# Substitutions in a nanobody modelled against a MORN repeat protein

The starting design was a nanobody of 114 residues, set against the strands and loops of a MORN repeat variant from Streptomycetaceae. All complexes described here were computer models, and all binding outcomes were predictions drawn from them rather than measurements.

Target sequence: MQRINFDDPDVGKDEDLRVVYRDELFTGEVEEFAGDARVALSTYRDGVPDGPTIEWYPDGTLRSKGSLRMGQVVGEFKDWHPNGVLAVSRIFDERTTLVEHYEWDRNGLPTLTWRFADEEAAHSAW

Starting design: QVQLVESGGGLVQAGGSLRLSCAASGSISSFFQTGWYRQAPGKQRELVAAISNNGRTTYADSVKGRFTLSRDNAKNTVYLQMNSLKPEDTAVYYCNVFSTRSYWGQGTQVTVSS

Predicted complex (target, then binder):
Amino acid sequence: MQRINFDDPDVGKDEDLRVVYRDELFTGEVEEFAGDARVALSTYRDGVPDGPTIEWYPDGTLRSKGSLRMGQVVGEFKDWHPNGVLAVSRIFDERTTLVEHYEWDRNGLPTLTWRFADEEAAHSAW
Amino acid sequence: QVQLVESGGGLVQAGGSLRLSCAASGSISSFFQTGWYRQAPGKQRELVAAISNNGRTTYADSVKGRFTLSRDNAKNTVYLQMNSLKPEDTAVYYCNVFSTRSYWGQGTQVTVSS
Repeated sequence: MQRINFDDPDVGKDEDLRVVYRDELFTGEVEEFAGDARVALSTYRDGVPDGPTIEWYPDGTLRSKGSLRMGQVVGEFKDWHPNGVLAVSRIFDERTTLVEHYEWDRNGLPTLTWRFADEEAAHSAW
Repeated sequence: QVQLVESGGGLVQAGGSLRLSCAASGSISSFFQTGWYRQAPGKQRELVAAISNNGRTTYADSVKGRFTLSRDNAKNTVYLQMNSLKPEDTAVYYCNVFSTRSYWGQGTQVTVSS
């Protein structure tokens, strides 16, 4: 699988915001650096996000992780506080509809808890 | 780097209407999801409405039929039209943008008087 640098002058986008490399739609991985540290790695098929996407803080700890299918988020998307505590989790169904959303502060205390199923249960029970 | 500017909040009588706006700045090739959340005093932040990049919307049951989420892609702006407002809609409303990471606005106060 080809891997290119985000800052490569031959990297661009077309009118539909698809990634182009040397005038062709790109299939492969795009990485991004902050100084010597890799901070992003994203996967493309025909210039469209498709596959894993990972971001790191400059010290190498995870910042975000998830997957895309044909430019749409699938499954669970997570990000973390700089101290490594889980900060956000979003869960999407196969129709790319948000069905769960959680957030926590840097100490791991919940600050947002939302589930579509709880909306239905709360509506029915109360 | 995404910056969000919320506007349109304020004080309104029950039964009235408000329109919230959230303008995103910066260079983002696509938002996977944009939406509005709200937080009333003493409560957790809750989803109000969200729209994905393919146009699918999700509404909290408490606002269905009264609130409408819409998007202007040319302006990178999302709108929340709030009709038939009730005192229980009183909260700070936060714009949220998801583009591999979560970005939050600073919030705009909506107060619905009886």

Numbering runs sequentially along each chain, without an antibody scheme. Target residues are labelled as such, and all others belong to the binder.

In CDR1, F32 lay against target L68 and V73, while CDR2 made hydrogen bonds around target Q72 and T96. CDR3 placed F98 among target V73, F77, R90 and F92, with polar contacts to target E55 and R90 on either side. The framework also took part: Y37 and W104 met target H101 and L112, and L47 met target W114.

A script chose the substitutions. Each step modified the incumbent, the best design so far, and was judged against it.

## Step 1: N to I at position 54, N to Q at 96, R to K at 101

N54 touched target Q72 and hydrogen-bonded to target T96. N96 hydrogen-bonded to target R90, and R101 formed a salt bridge with target E55 beside target R63. Against the incumbent, predicted binding was far weaker. No reliable pose emerged, so the cause could not be located, and the variant was dropped.

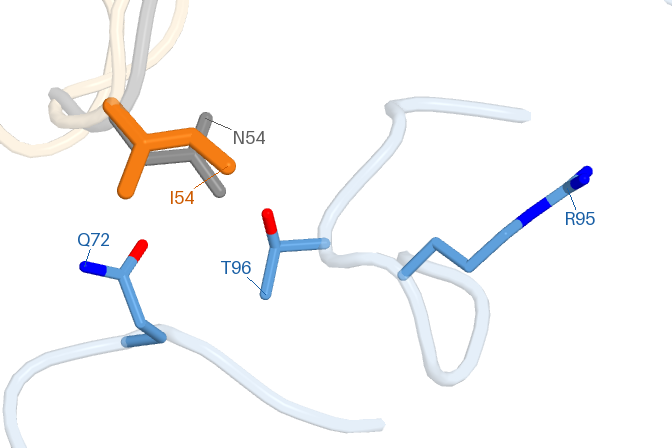
N to I at position 54, laid onto the earlier pose near target Q72, R95 and T96, with old side chains gray, new ones orange and target residues blue. Only one of the repeated predictions is pictured each time, with dashes for its possible hydrogen bonds; the text follows the consensus of the predictions, so the two can differ.

## Step 2: F to Y at position 32, R to K at 56

F32 rested on target L68 and V73, while R56 lay along target R95 and hydrogen-bonded to its backbone. According to the structural model, these substitutions left binding about the same. Y32 kept both contacts, and K56 kept the hydrogen bond without the packing. Preserving the ring and the charge probably explained the tolerance. The incumbent stayed.

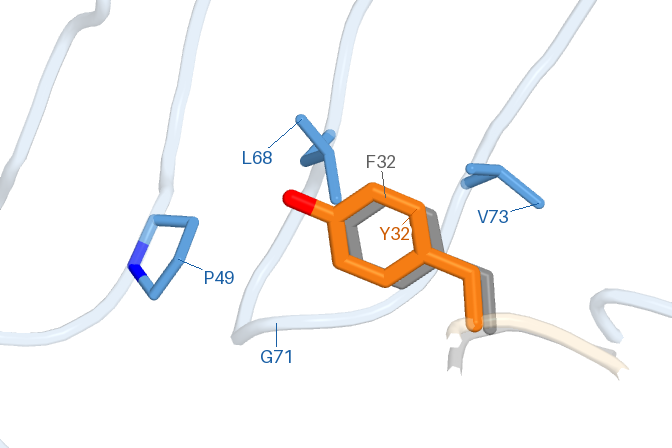
F to Y at position 32, with target L68 and V73.

## Step 3: F to L at position 98, R to S at 101

F98 sat among target V73, F77, R90 and F92, and R101 paired with target E55. Compared with the incumbent, the variant was predicted to have lower affinity, and it was discarded. Its placement was uncertain. Leucine may have covered the aromatic patch less well than a flat ring, though the two effects could not be separated.

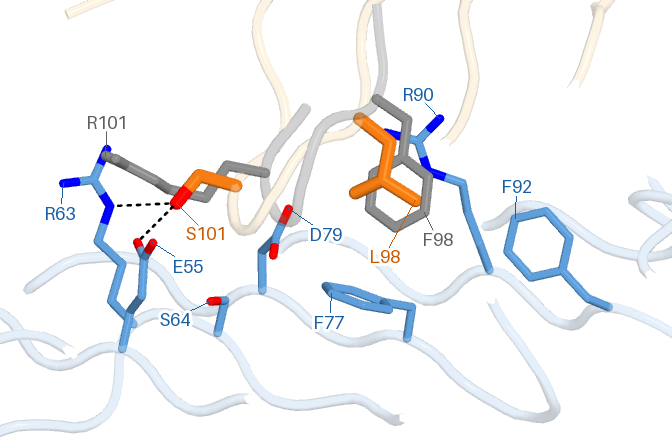
F to L at position 98 and R to S at 101, with target E55, F77, R90 and F92.

## Step 4: S to P at position 29, F to L at 32, F to V at 98

S29 hydrogen-bonded to target K13 and touched target L17, while F32 and F98 shared target V73. Relative to the incumbent, predicted binding deteriorated sharply, with no dependable pose. Shrinking both rings at once may have removed too much nonpolar surface. Nothing was retained.

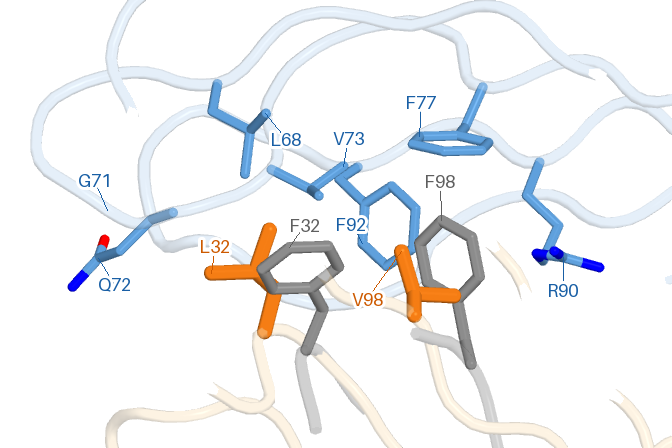
F to L at position 32 and F to V at 98, with target L68, V73, F77 and F92.

## Step 5: N to H at position 53, T to W at 100

N53 hydrogen-bonded to target Q72 and the backbone of target G71. T100 hydrogen-bonded to target E55 and touched target F77. This pair was predicted to be weaker than the incumbent and was set aside. H53 kept only the bond to target Q72, and W100 lay on target T53 and L68 instead. The larger side chains apparently gained less than they gave up.

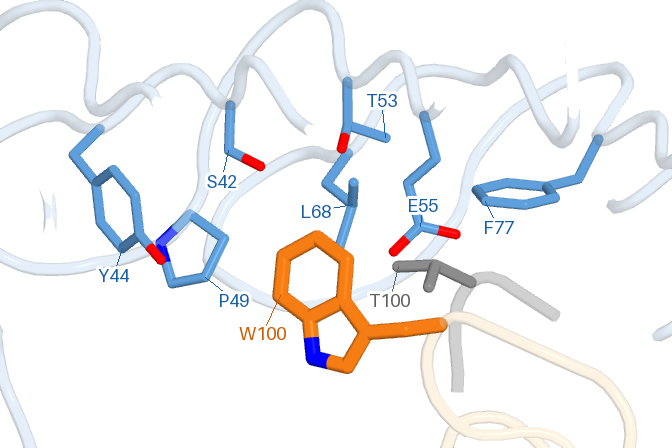
T to W at position 100, with target T53, E55, L68 and F77.

## Step 6: T to F at position 100, S to R at 102

T100 contacted target E55 and F77, while S102 touched target V88 and hydrogen-bonded to target R90. The model indicated a large decrease in binding and gave no trustworthy pose. Bulk at position 100, or a positive charge facing target R90, could have been responsible. The incumbent remained.

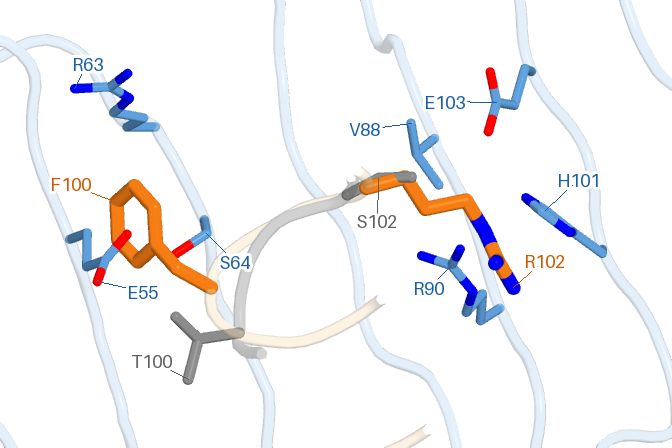
T to F at position 100 and S to R at 102, laid onto the earlier pose near target E55, V88 and R90.

## Step 7: T to I at position 58, R to K at 101, S to L at 102

T58 rested on target W114, R101 paired with target E55, and S102 bonded to target R90. The substitutions were predicted to reduce affinity greatly and were rejected. With no settled pose, one could only suspect causes, such as leucine's inability to accept a hydrogen bond from target R90.

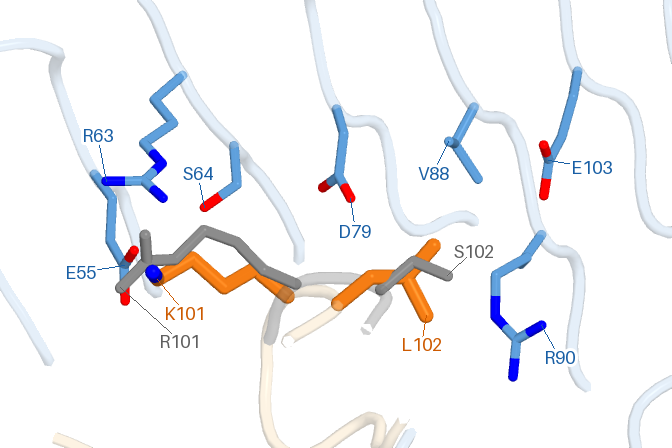
R to K at position 101 and S to L at 102, with target E55, R63 and R90.

## Step 8: T to S at position 100, S to D at 102

T100 met target E55 and F77, and S102 met target V88 and R90. Relative to the incumbent, predicted binding improved, and both substitutions were carried forward.

D102 formed a salt bridge with target R90, despite the nearby negative charges of target D79 and E103. S100 hydrogen-bonded through its backbone to target S64. Elsewhere, F32 reached target F77 and R45 paired with target E103, while Q33 lost its packing. The charge pair with target R90 was a plausible source of the gain, although neither substitution was tested alone.

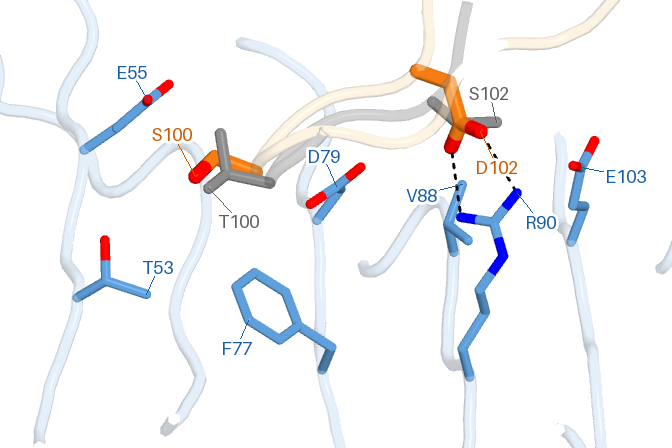
T to S at position 100 and S to D at 102, with target E55, D79, R90 and E103.

## Step 9: S to T at position 29, N to Q at 96, R to Q at 101

S29 now only grazed target K13 and L17, as N96 did target R90, while R101 still paired with target E55. Versus the new incumbent, computed binding was much weaker. Q101 hydrogen-bonded to target R63 but lost the salt bridge, T29 made no lasting contact, and Q96 remained marginal. F32 also left target F77, so the penalty may have been spread across the interface. The variant was dropped.

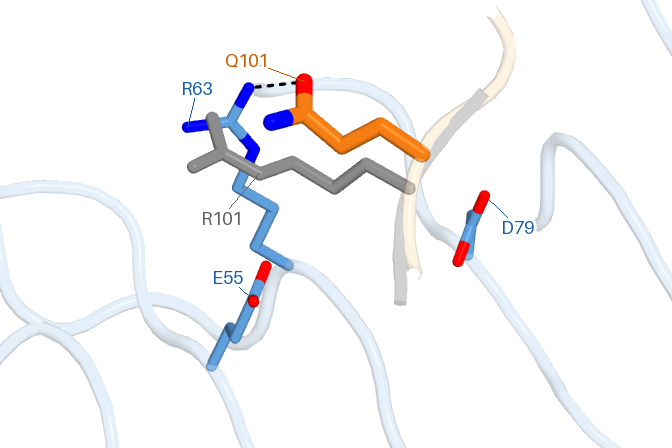
R to Q at position 101, with target E55, R63 and D79.

## Step 10: F to L at position 32, T to A at 58

F32 covered target L68, V73 and F77, and T58 touched target W114. According to the model, the pair decreased binding, so the incumbent stood. A58 still met target W114, but L32 missed target F77, and N54 and S100 also lost contacts. In this setting, the smaller side chains seemed to leave a looser fit.

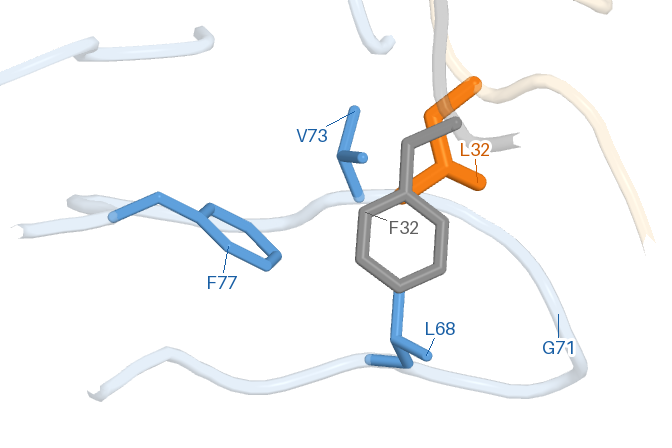
F to L at position 32, with target L68, V73 and F77.

## Step 11: N to T at position 53, N to Y at 96, F to Y at 98

N53 bonded to target G71 and Q72, N96 brushed target R90, and F98 lay on target F77, R90 and F92. Affinity was predicted to fall far below the incumbent's, and the variant was abandoned without a credible pose. The tyrosines may have crowded the surface around target R90, or threonine may have broken the CDR2 hydrogen bonds.

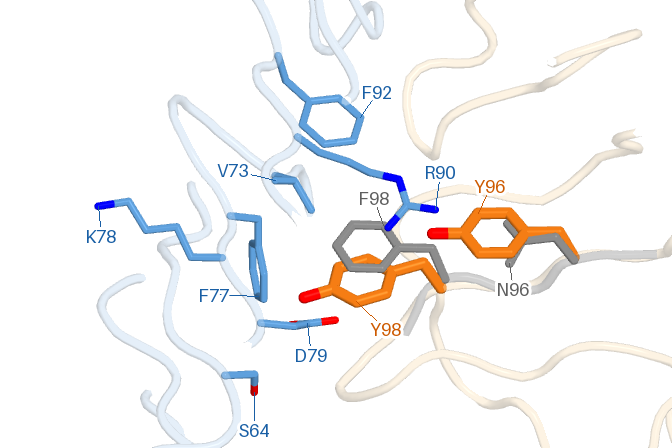
N to Y at position 96 and F to Y at 98, laid onto the earlier pose near target F77, R90 and F92.

## Step 12: N to Q at position 54, Y to H at 59, S to V at 100

N54 touched target Q72 and bonded to target T96, Y59 had no stable contact, and the S100 backbone bonded to target S64. Predicted binding deteriorated relative to the incumbent. Q54 merely leaned on target Q72 and T96, V100 lay against target E55, and H59 stayed unengaged. Trading hydrogen bonds for packing on polar residues was probably a poor exchange, and F32 also lost target F77. None was kept.

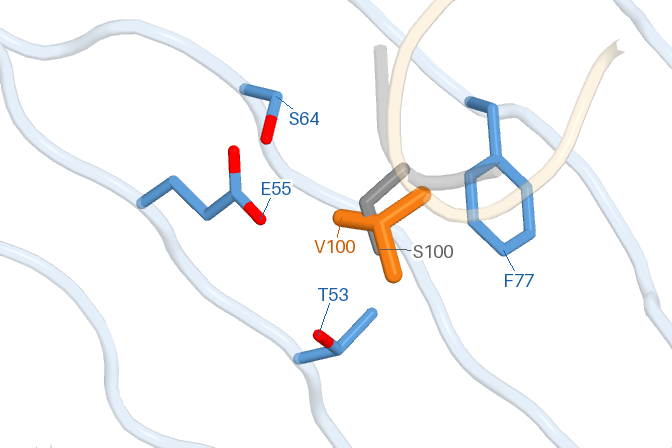
S to V at position 100, with target E55, S64 and F77.

## Step 13: S to N at position 27, S to R at 52

S27 skimmed target L17, and S52 skimmed target T96. Against the incumbent, modelled binding was weaker, and the pair was discarded. N27 made no persistent contact. R52 reached target F92 and T96, bonding to the latter's backbone, and R56 bonded to target T97, while R45 lost its salt bridge. These mixed changes did not clearly explain the outcome.

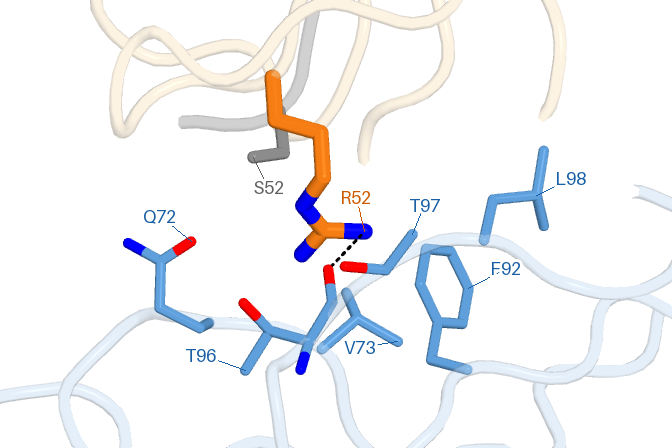
S to R at position 52, with target F92, T96 and T97.

## Step 14: Y to S at position 59, D to Y at 102

Y59 had no regular partner, whereas D102 held the salt bridge with target R90. The model predicted a steep decrease in binding and could not place the binder reliably. Loss of the charge pair was the likelier cause, although Y59 might have supported the nanobody's fold. The incumbent was kept.

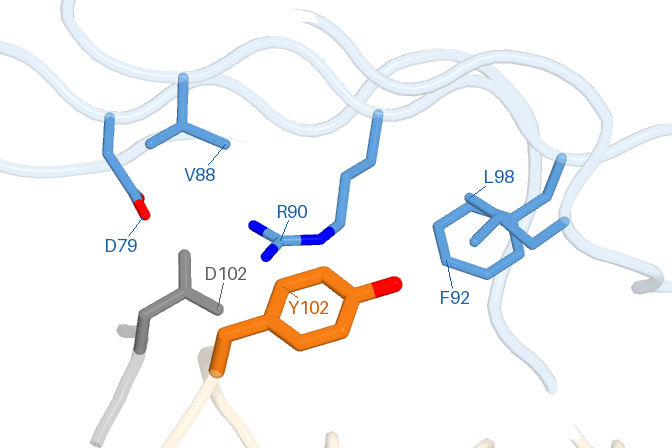
D to Y at position 102, with target D79, V88 and R90.

## Step 15: S to P at position 27, N to G at 54

S27 made only glancing contact with target L17, while N54 touched target Q72 and bonded to target T96. Compared with the incumbent, the pair was predicted to enhance affinity, and it was adopted.

Neither new residue made much contact. Instead, S52 hydrogen-bonded to the side chain and backbone of target T96, and Q33 regained target F92, although R45, R56 and S100 lost polar contacts. Glycine may have let CDR2 settle closer, and proline may have stiffened CDR1; their shares were unresolved.

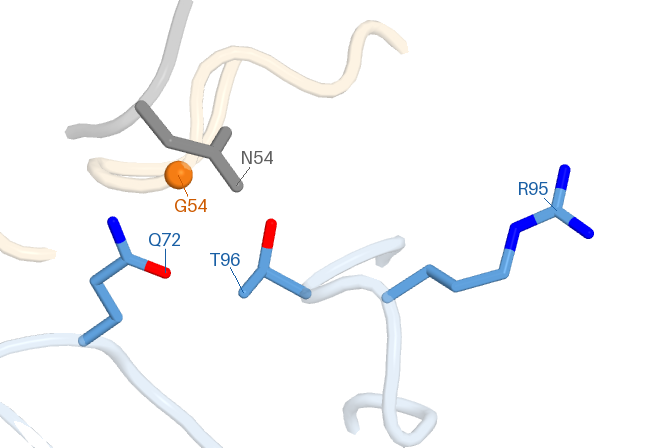
N to G at position 54, with target Q72, R95 and T96.

## Step 16: F to L at position 32, T to A at 58, R to N at 101

F32 covered target L68, V73 and F77. T58 touched target W114 and bonded to the backbone of target L98. R101, no longer paired with target E55, lay against the positively charged target R63. Relative to the incumbent, predicted binding improved, and all three were carried forward.

L32 held target V73 and F77, A58 packed against target L98 and W114, and N101 scarcely reached target R63. The first two substitutions had fared worse in step 10, so the difference presumably came from N101, the changes in step 15, or both. Removing an uncompensated repulsion from target R63 would fit.

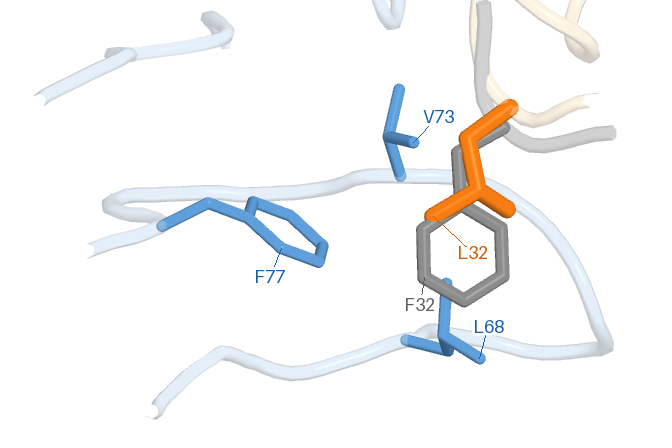
F to L at position 32, with target L68, V73 and F77.

## Step 17: S to D at position 52, A to E at 58, D to N at 102

S52 bonded to target T96 and touched target F92, A58 met target L98 and W114, and D102 paired with target R90. Versus the incumbent, predicted binding was far weaker, with no convincing pose. Placing acids against nonpolar residues while neutralizing the salt bridge offered several possible penalties. The set was rejected.

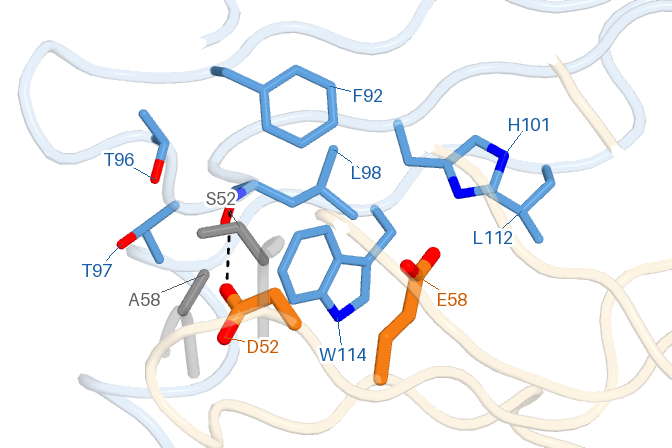
S to D at position 52 and A to E at 58, with target F92, T96, L98 and W114.

## Step 18: S to R at position 30, L to F at 32, R to N at 56

S30 had no sustained contact, L32 touched target V73 and F77, and R56 lay along target R95, T96 and T97. According to the model, binding decreased, so the incumbent remained. F32 regained target L68, N56 bonded to the backbone of target R95, and R30 reached target D16 and L17 but approached target R18. That repulsion, or lost packing by S52 and a lost N53 bond to target V73, may have outweighed the additions.

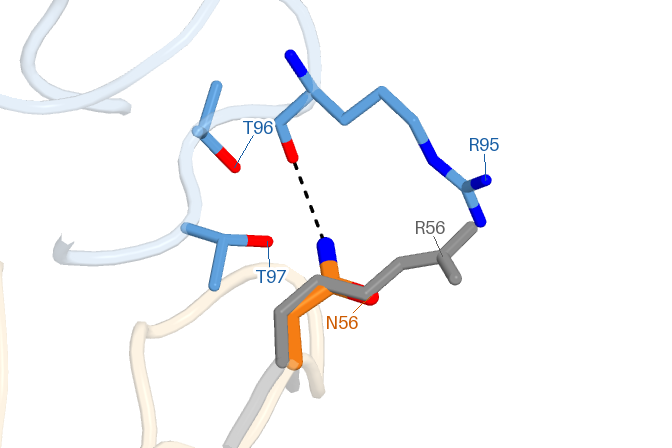
R to N at position 56, with target R95, T96 and T97.

## Step 19: N to L at position 53, A to L at 58, D to Y at 102

N53 bonded to the backbones of target G71 and V73, A58 met target L98 and W114, and D102 paired with target R90. The substitutions were predicted to reduce affinity severely and were dropped. No pose was reliable, but leucine could not have made asparagine's hydrogen bonds, nor tyrosine the salt bridge.

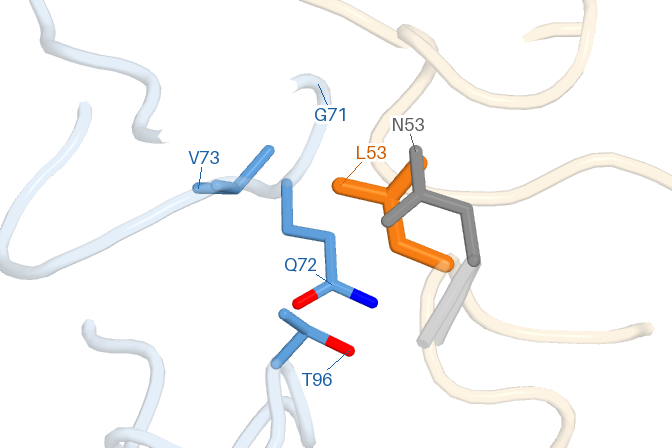
N to L at position 53, with target G71, Q72 and V73.

## The final design

The best design came from step 16 and was predicted to bind far better than the start, with a confidently modelled interface. It carried P27, L32, G54, A58, S100, N101 and D102.

Final sequence: QVQLVESGGGLVQAGGSLRLSCAASGPISSFLQTGWYRQAPGKQRELVAAISNGGRTAYADSVKGRFTLSRDNAKNTVYLQMNSLKPEDTAVYYCNVFSSNDYWGQGTQVTVSS

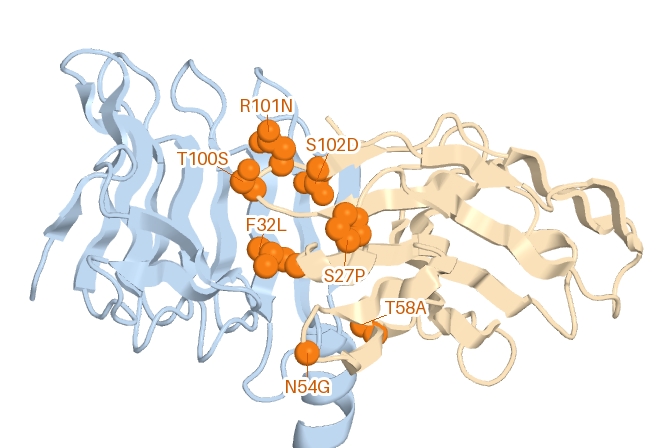
The whole final complex, with the target pale blue, the binder pale orange and side chains differing from the start as orange spheres.

## What this target wants from a binder

Because substitutions came in groups, these preferences are inferences. The predictions favored an aspartate at position 102 facing target R90, which Q33 and N96 also hydrogen-bonded. They favored F98 against target F77 and R90, with leucine or phenylalanine at position 32 covering target V73 and F77, depending on the surrounding sequence.

In CDR2, they favored small residues: S52 bonding to target T96, N53 bonding to the target backbone, glycine at 54, and alanine at 58 against target L98 and W114. The unaltered framework residues Y37, R45 and L47 covered target H101, L112 and W114. Serine suited position 100, and neutral asparagine suited 101 once the salt bridge with target E55 had gone.

The predictions disfavored bulky or hydrophobic replacements at positions 54, 58 and 100, and positive or bulky ones at 102. Every variant that replaced S52, N53, N96, F98 or D102 was also predicted to bind worse. Overall, they favored compact side chains around a well-placed charge pair, rather than larger ones that simply reached more of the target.